# Mutating a minibinder against a DUF6265 protein

A phenylalanine sits on a loop of the target, a DUF6265 domain-containing protein from Asticcacaulis, in a site it shares with isoleucines, a methionine and charged residues. Every structure and outcome here is computed from a model of the complex, not measured.

Target sequence: MEFKSIAVAAVLTLLTAPAHAGSVTELTWLTGCWVQKAMGVTLEETWLAPSGGALLGVGRTVRDADNALRNYEFMKIDSPDGVLTFTADPSGQEGASFPVKTQTADEIVFEQSGHDFPQRVVYRKGTNGLHAHIEGVIDGQTKTINFDYERCQP

Starting minibinder, 89 residues: SAKELRRLYWLVVLALPESQTEPEAMAEAAENLEKFVEEFKKTPDLEFGEALVDLTEEVLENAPDKTTPAYKRLKRALEELKKEVAAAQ

The predicted pose of the binder on its target:
């Protein structure tokens, strides 16, 4: 490609910047231990502080009656190609990646419209907790599962 | 198929919380679990199967009324799932 103007080359350089670039350090409010008790189980999410361009997390479900580990998953938020992306690797399932769709100071929405369920993973900072939900379309209807997390107690 | 099994898994998971207070939700959970069991026979997945055994057992254990047709239907579907999970191990 032949350019006769420095201004055209500078514009092309700016156009290579990620369209929705974000830094993992913008998500430090997600770090730490989060817990919800419901339906006889304890759900936990723990996120390590941003390092190496990623947040690493682990989720687990423990049955309260006998303290049995029922399920776990590894999670990551990083920025491949400059796009904040949530990746989940649940035990016994194929992992999935959800690029950021929208982000504000208090909320991040990750979406993979090609996934069967969920298609969205949402984290929202609250005054005293962490609101999360997963959602997607099943049989033509939007379904949502909400999680109302609070900080783990020492 | 694996995709159909995952779809049915989520339909059961979505119905189970409401089934603790809504009899129609328990009937819906039972119907979806029956379909899940039939799909599990074709495409076993122990992680999904064991998860639904655990969740359904918890719901049935804490059910406020264990005499309803919905309760009995869900319980029968759970016992069938347990058999299929055991056979797939």
């Amino acid at each position: 490609m032949e350019f006769k103007s420095i201004a055209v080359a500078a514009v092309l350089t700016l156009l290579t910047a990620p369209a929705h670039a974000g830094s993992v350090t913008e998500l430090t409010w997600l770090t730490g231990c989060w817990v919800q008790k419901a339906m006889g189980v304890t759900l936990e999410e723990t996120w390590l502080a941003p390092s190496g361009g990623a947040l690493l997390g682990v989720g687990r479900t423990v049955r309260d009656a006998d303290n049995a580990l029922r399920n776990y998953e590894f999670m990551k938020i990083d920025s491949p190609d400059g796009v904040l992306t949530f990746t989940a690797d649940p035990s016994g399932q194929e992992g999935a990646s959800f690029p950021v769709k929208t982000q504000t100071a208090d909320e991040i929405v990750f979406e993979q419209s090609g996934h069967d369920f969920p298609q969205r993973v949402v984290y929202r900072k609250g005054t005293n907790g962490l609101h999360a939900h997963i959602e997607g379309v099943i049989d033509g209807q939007t379904k949502t599962i909400n999680f109302d997390y609070e900080r783990c107690q020492p | 198929s694996a995709k159909e099994l995952r779809r049915l898994y989520w339909l059961v998971v979505l119905a189970l919380p409401e089934s603790q207070t809504e009899p129609e939700a328990m009937a819906e959970a039972a119907e979806n679990l029956e379909k899940f069991v039939e799909e599990f026979k074709k495409t076993p997945d122990l992680e999904f199967g064991e998860a639904l055994v655990d969740l359904t057992e918890e719901v049935l254990e804490n059910a406020p009324d264990k005499t309803t047709p919905a309760y009995k239907r869900l319980k029968r579907a759970l016992e069938e799932l347990k058999k299929e999970v055991a056979a797939a191990q």

That phenylalanine is F117, which forms a hydrophobic patch with the target's strand residues I134, I138 and I145. Binder helix 1 covers this patch and reaches the target's loop aspartates D116 and D139, while helix 3 faces target M39, G40, R63 and R70. Each mutant is made from, and compared with, the best design so far, called the parent sequence.

## 1. What does W10K do?

Prediction: Binding is expected to be far weaker. In the parent sequence, W10 on helix 1 rests against target F117, I134 and I145. The mutant cannot be placed reliably, probably because a charged lysine is a poor substitute for an aromatic ring on this greasy surface.

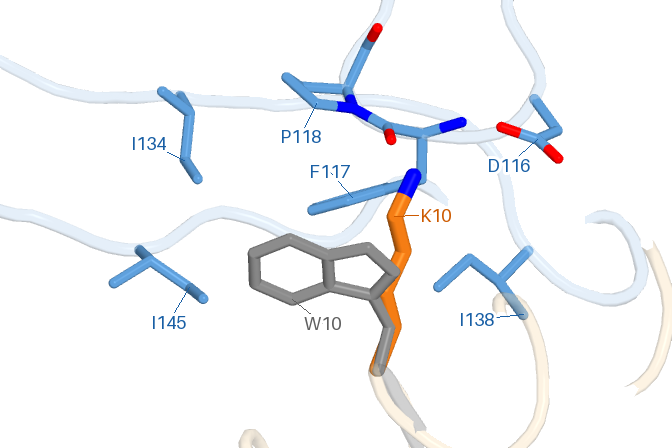
W10K laid onto the parent's pose near target F117, I134 and I145, with the old side chain gray, the new one orange and target residues blue. Dashes in these pictures mark polar contacts in a single prediction; the description keeps to bonds found in a majority of the models.

## 2. How does L11W fare?

Prediction: It ranks far worse. Binder L11, on helix 1, lies against target I138. The mutant's binding position is uncertain, but tryptophan may be too bulky for the space leucine fills.

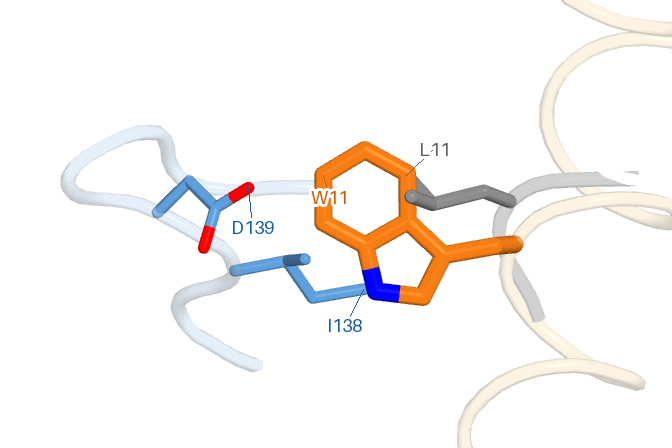
L11W beside target I138 and D139.

## 3. What follows from R7Y?

Prediction: The mutant is a much poorer predicted binder. R7 on helix 1 forms a salt bridge with target D139, which neutral tyrosine cannot do. No dependable model of the complex emerges, and the lost charge is a likely cause.

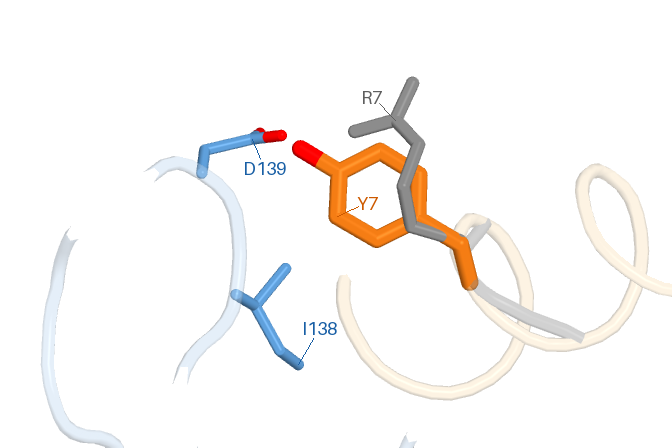
R7Y laid onto the parent's pose, with target I138 and D139.

## 4. What happens when R6H and V13Y are combined?

Prediction: The ranking hardly moves. On helix 1, R6 gives up its salt bridge to target D116, and histidine finds no lasting partner. Meanwhile Y13 settles against target I145, which valine only grazes. A loss and a gain may cancel, but neither mutation is tested alone.

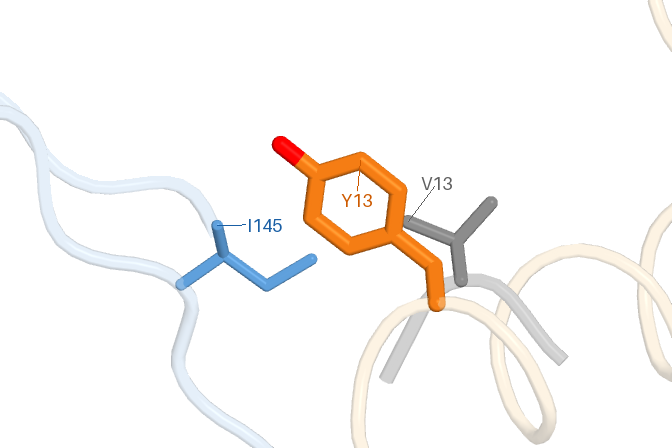
V13Y beside target I145.

## 5. Does K3N change anything?

Prediction: It is expected to hurt. K3 on helix 1 only brushes target D116, and the mutant has no trustworthy placement, so contacts explain little. A positive charge near that aspartate may be useful even without close pairing.

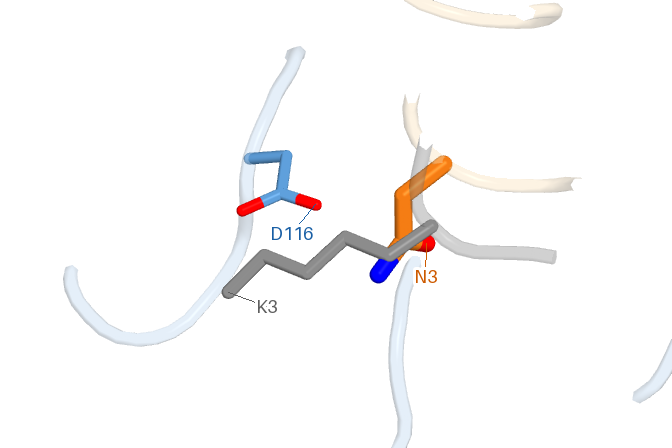
K3N near target D116.

## 6. How does R6M compare?

Prediction: It ranks worse. Methionine cannot reproduce the salt bridge from binder R6 to target D116, and the modelled complex becomes uncertain. A nonpolar side chain may be ill suited to this acidic loop.

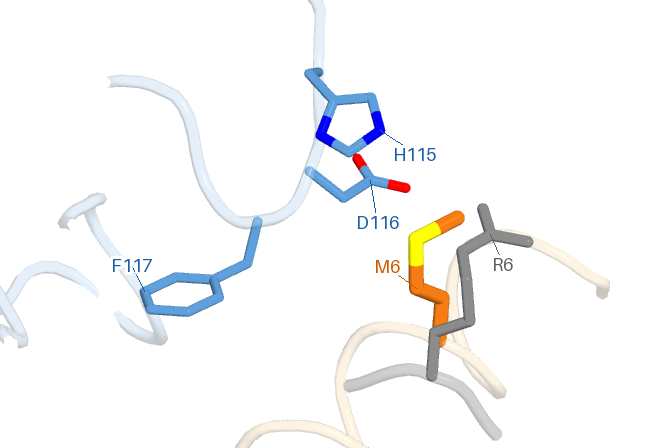
R6M with target H115, D116 and F117.

## 7. What is the effect of W10Y?

Prediction: Predicted binding is stronger, and this mutant becomes the parent sequence. Tyrosine keeps tryptophan's contacts with target F117, I134 and I145, while E47 on binder helix 3 now meets target N71. Unlike lysine, tyrosine preserves an aromatic face, and its smaller ring may let the binder seat more comfortably.

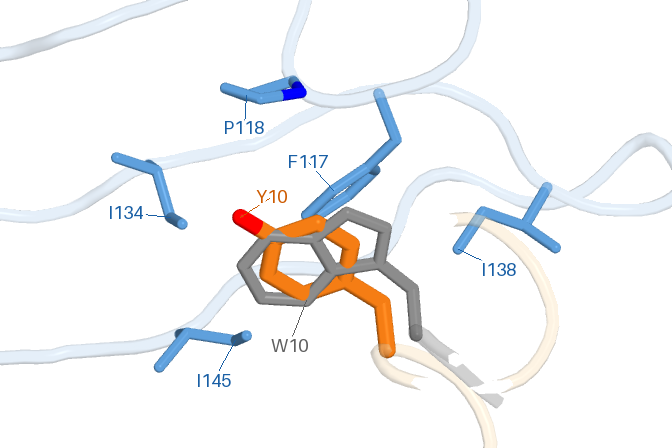
W10Y among target F117, I134, I138 and I145.

## 8. What does E47Q do?

Prediction: It ranks better and is carried forward. Binder E47 hydrogen-bonds to target N71, whereas glutamine bonds to S91 on a target loop. The side chains are similar in size, so the benefit may come from the new partner or from shedding a negative charge.

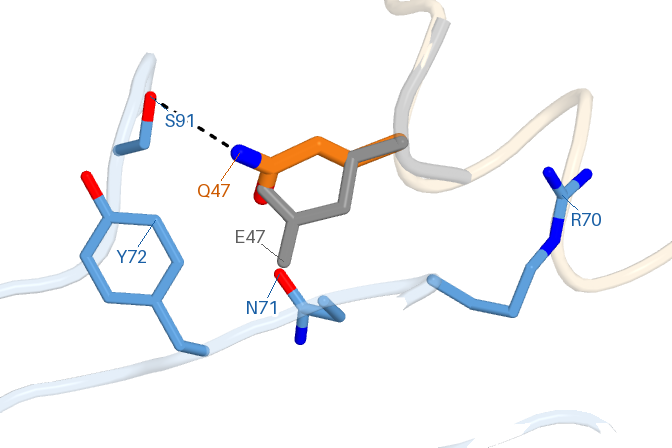
E47Q with target R70, N71, Y72 and S91.

## 9. How do K3R and E50P fare together?

Prediction: The pair is predicted to weaken binding greatly. Binder R3 adds a salt bridge to the contact lysine now makes with target D116, and binder D54 draws against target R63. However, E50's salt bridge to target R70 dwindles to a glancing touch with proline, which may also distort helix 3. E50P is the likelier culprit, though the effects are not separated.

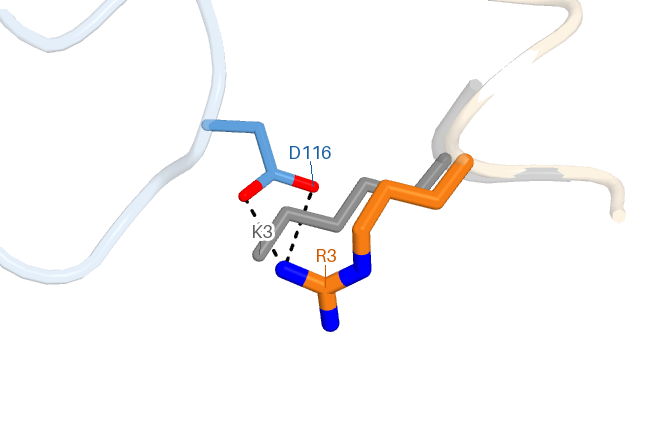
K3R beside target D116.

## 10. What comes of L14F?

Prediction: The mutant is a poorer predicted binder. L14 on helix 1 lies against target K143 and I145, and phenylalanine reaches F117 and I138 as well. Binder Y10 trades target I134 for I138, while binder R7 and E58 lose their packing against I138 and G40, respectively. The larger ring seems to gain contacts by unsettling the rest of the interface.

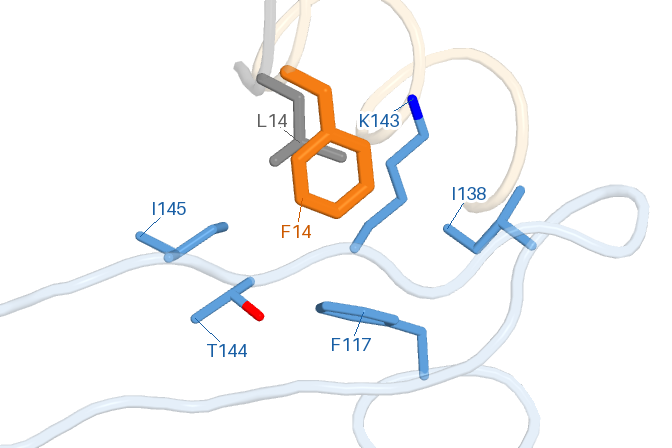
L14F among target F117, I138, K143 and I145.

## 11. Where does R6K rank?

Prediction: It is about level with the parent sequence, which is retained. Lysine drops arginine's salt bridge to target D116 and only skims F117, and binder Q47 loses its bond to target S91. Binder K3 now pairs with D116, which may compensate.

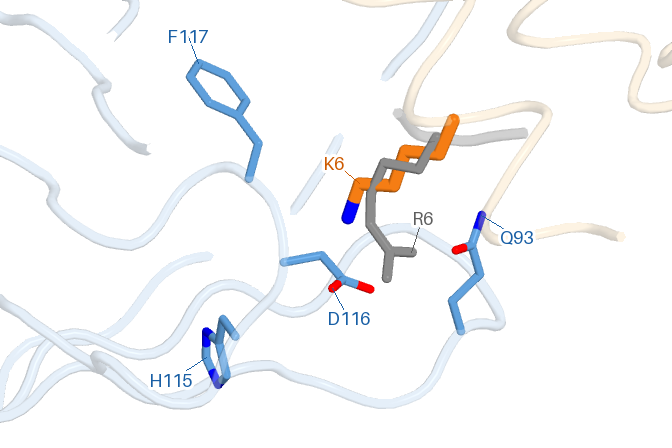
R6K with target Q93, H115, D116 and F117.

## 12. What happens with R7M?

Prediction: Predicted binding is far weaker. Binder R7 both lies along target I138 and pairs with D139, whereas the mutant cannot be positioned with confidence. Methionine could supply the hydrophobic contact but not the charge, so, as with tyrosine, charge appears to be what is missing.

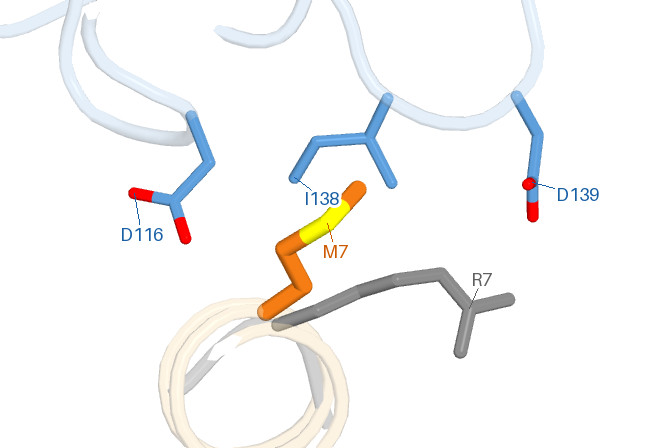
R7M near target D116, I138 and D139.

## 13. How does E58W compare?

Prediction: It is expected to help, and it joins the parent sequence. This helix 3 position contacts target M39 and G40 both before and after. A broad, uncharged ring probably covers the methionine and the glycine backbone better than a carboxylate does.

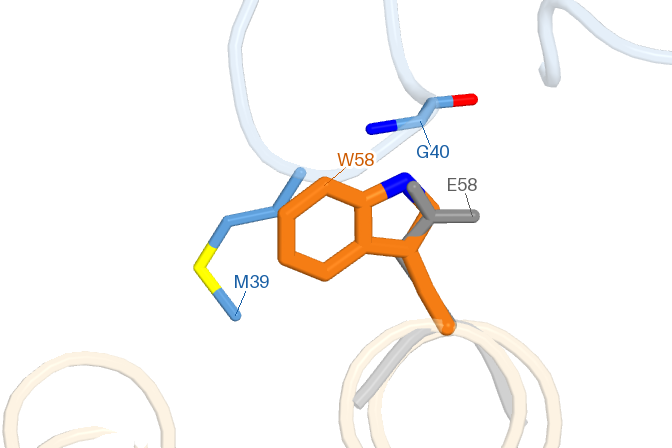
E58W beside target M39 and G40.

## 14. What do R7K and Q47T do together?

Prediction: They give a better predicted binder, and both are kept. Binder K7 preserves the contact with target I138 and the salt bridge to D139, consistent with a need for positive charge. Binder T47 loses the hydrogen bond to target S91, only brushing it and N71, while binder L55 gains contact with target M39. Neither mutation can be credited alone.

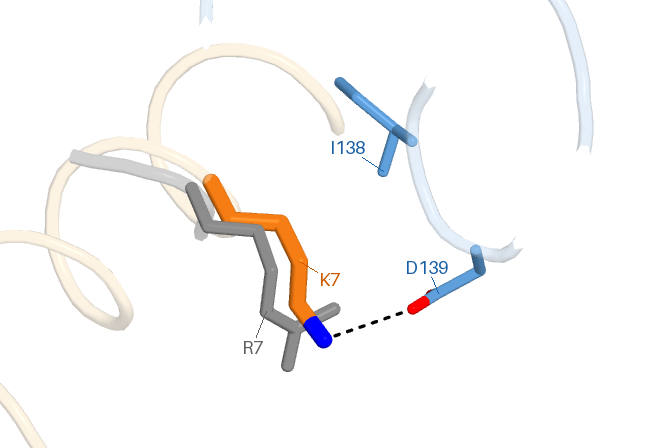
R7K with target I138 and D139.

## 15. What is the effect of D54Q?

Prediction: The mutant ranks far worse. D54 on helix 3 forms salt bridges with target R63 and R70. Glutamine still touches and hydrogen-bonds to both, but a neutral amide probably cannot replace a negative charge between arginines. Elsewhere, binder R6 gains a hydrogen bond to the backbone of target F117, and binder Y10 loses target I134.

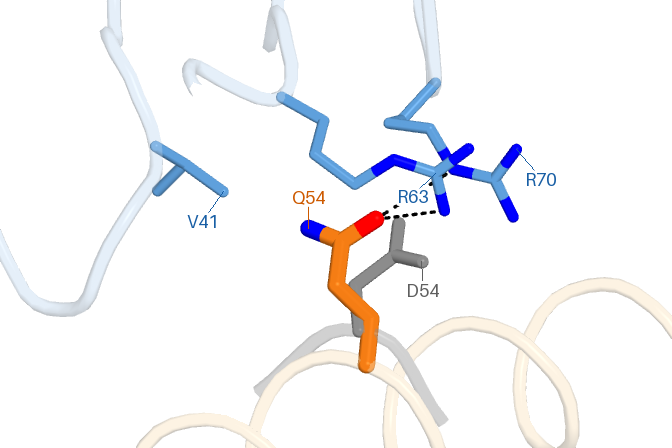
D54Q with target V41, R63 and R70.

## 16. How does A51M fare?

Prediction: Predicted binding is essentially unchanged, so alanine stays. A51 on helix 3 has no persistent target contact, whereas methionine reaches target T61 and R70. Binder L16 and D54 also gain packing against target M39 and R63, respectively. The contacts do not explain why these additions bring no benefit.

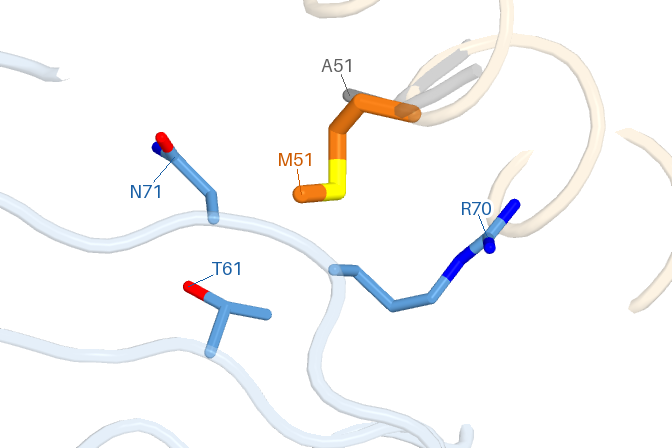
A51M near target T61, R70 and N71.

## What does this target want from a binder?

The best design overall carries R7K, W10Y, E47T (by way of glutamine) and E58W. It ranks far better than the start, and its interface is predicted with confidence.

Final sequence: SAKELRKLYYLVVLALPESQTEPEAMAEAAENLEKFVEEFKKTPDLTFGEALVDLTEWVLENAPDKTTPAYKRLKRALEELKKEVAAAQ

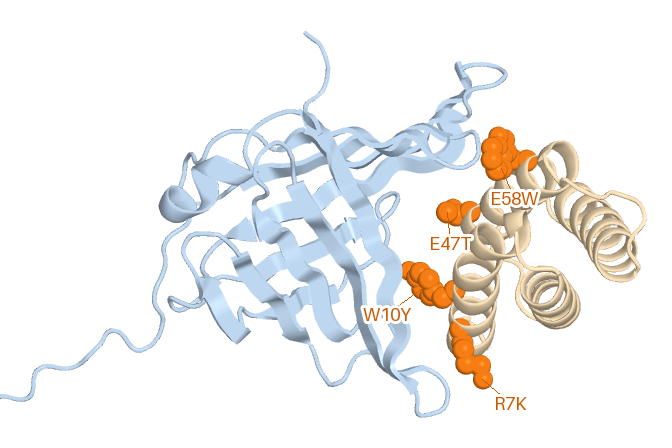
The final complex, with the target pale blue, the binder pale orange and side chains that differ from the start as orange spheres.

On binder helix 1, the predictions favor an aromatic residue at position 10, tyrosine over tryptophan, against target F117, I134 and I145. Leucines at 11 and 14 complete this hydrophobic cover. Position 7 needs a positive side chain for target D139, and basic residues at 3 and 6 suit target D116, although position 6 allows some variation.

On helix 3, they favor aspartate at 54 for target R63 and R70, with glutamate at 50 also pairing with R70, and tryptophan at 58 over target M39 and G40. Binder P17 and L55 add contact with M39, and a neutral polar residue appears to suit position 47.

The predictions argue against lysine in the hydrophobic patch, bulky rings at 11 or 14, removing the charge at 7 or 54, and, less certainly, proline within helix 3. They favor matched charge and well-fitted size over simply adding contacts.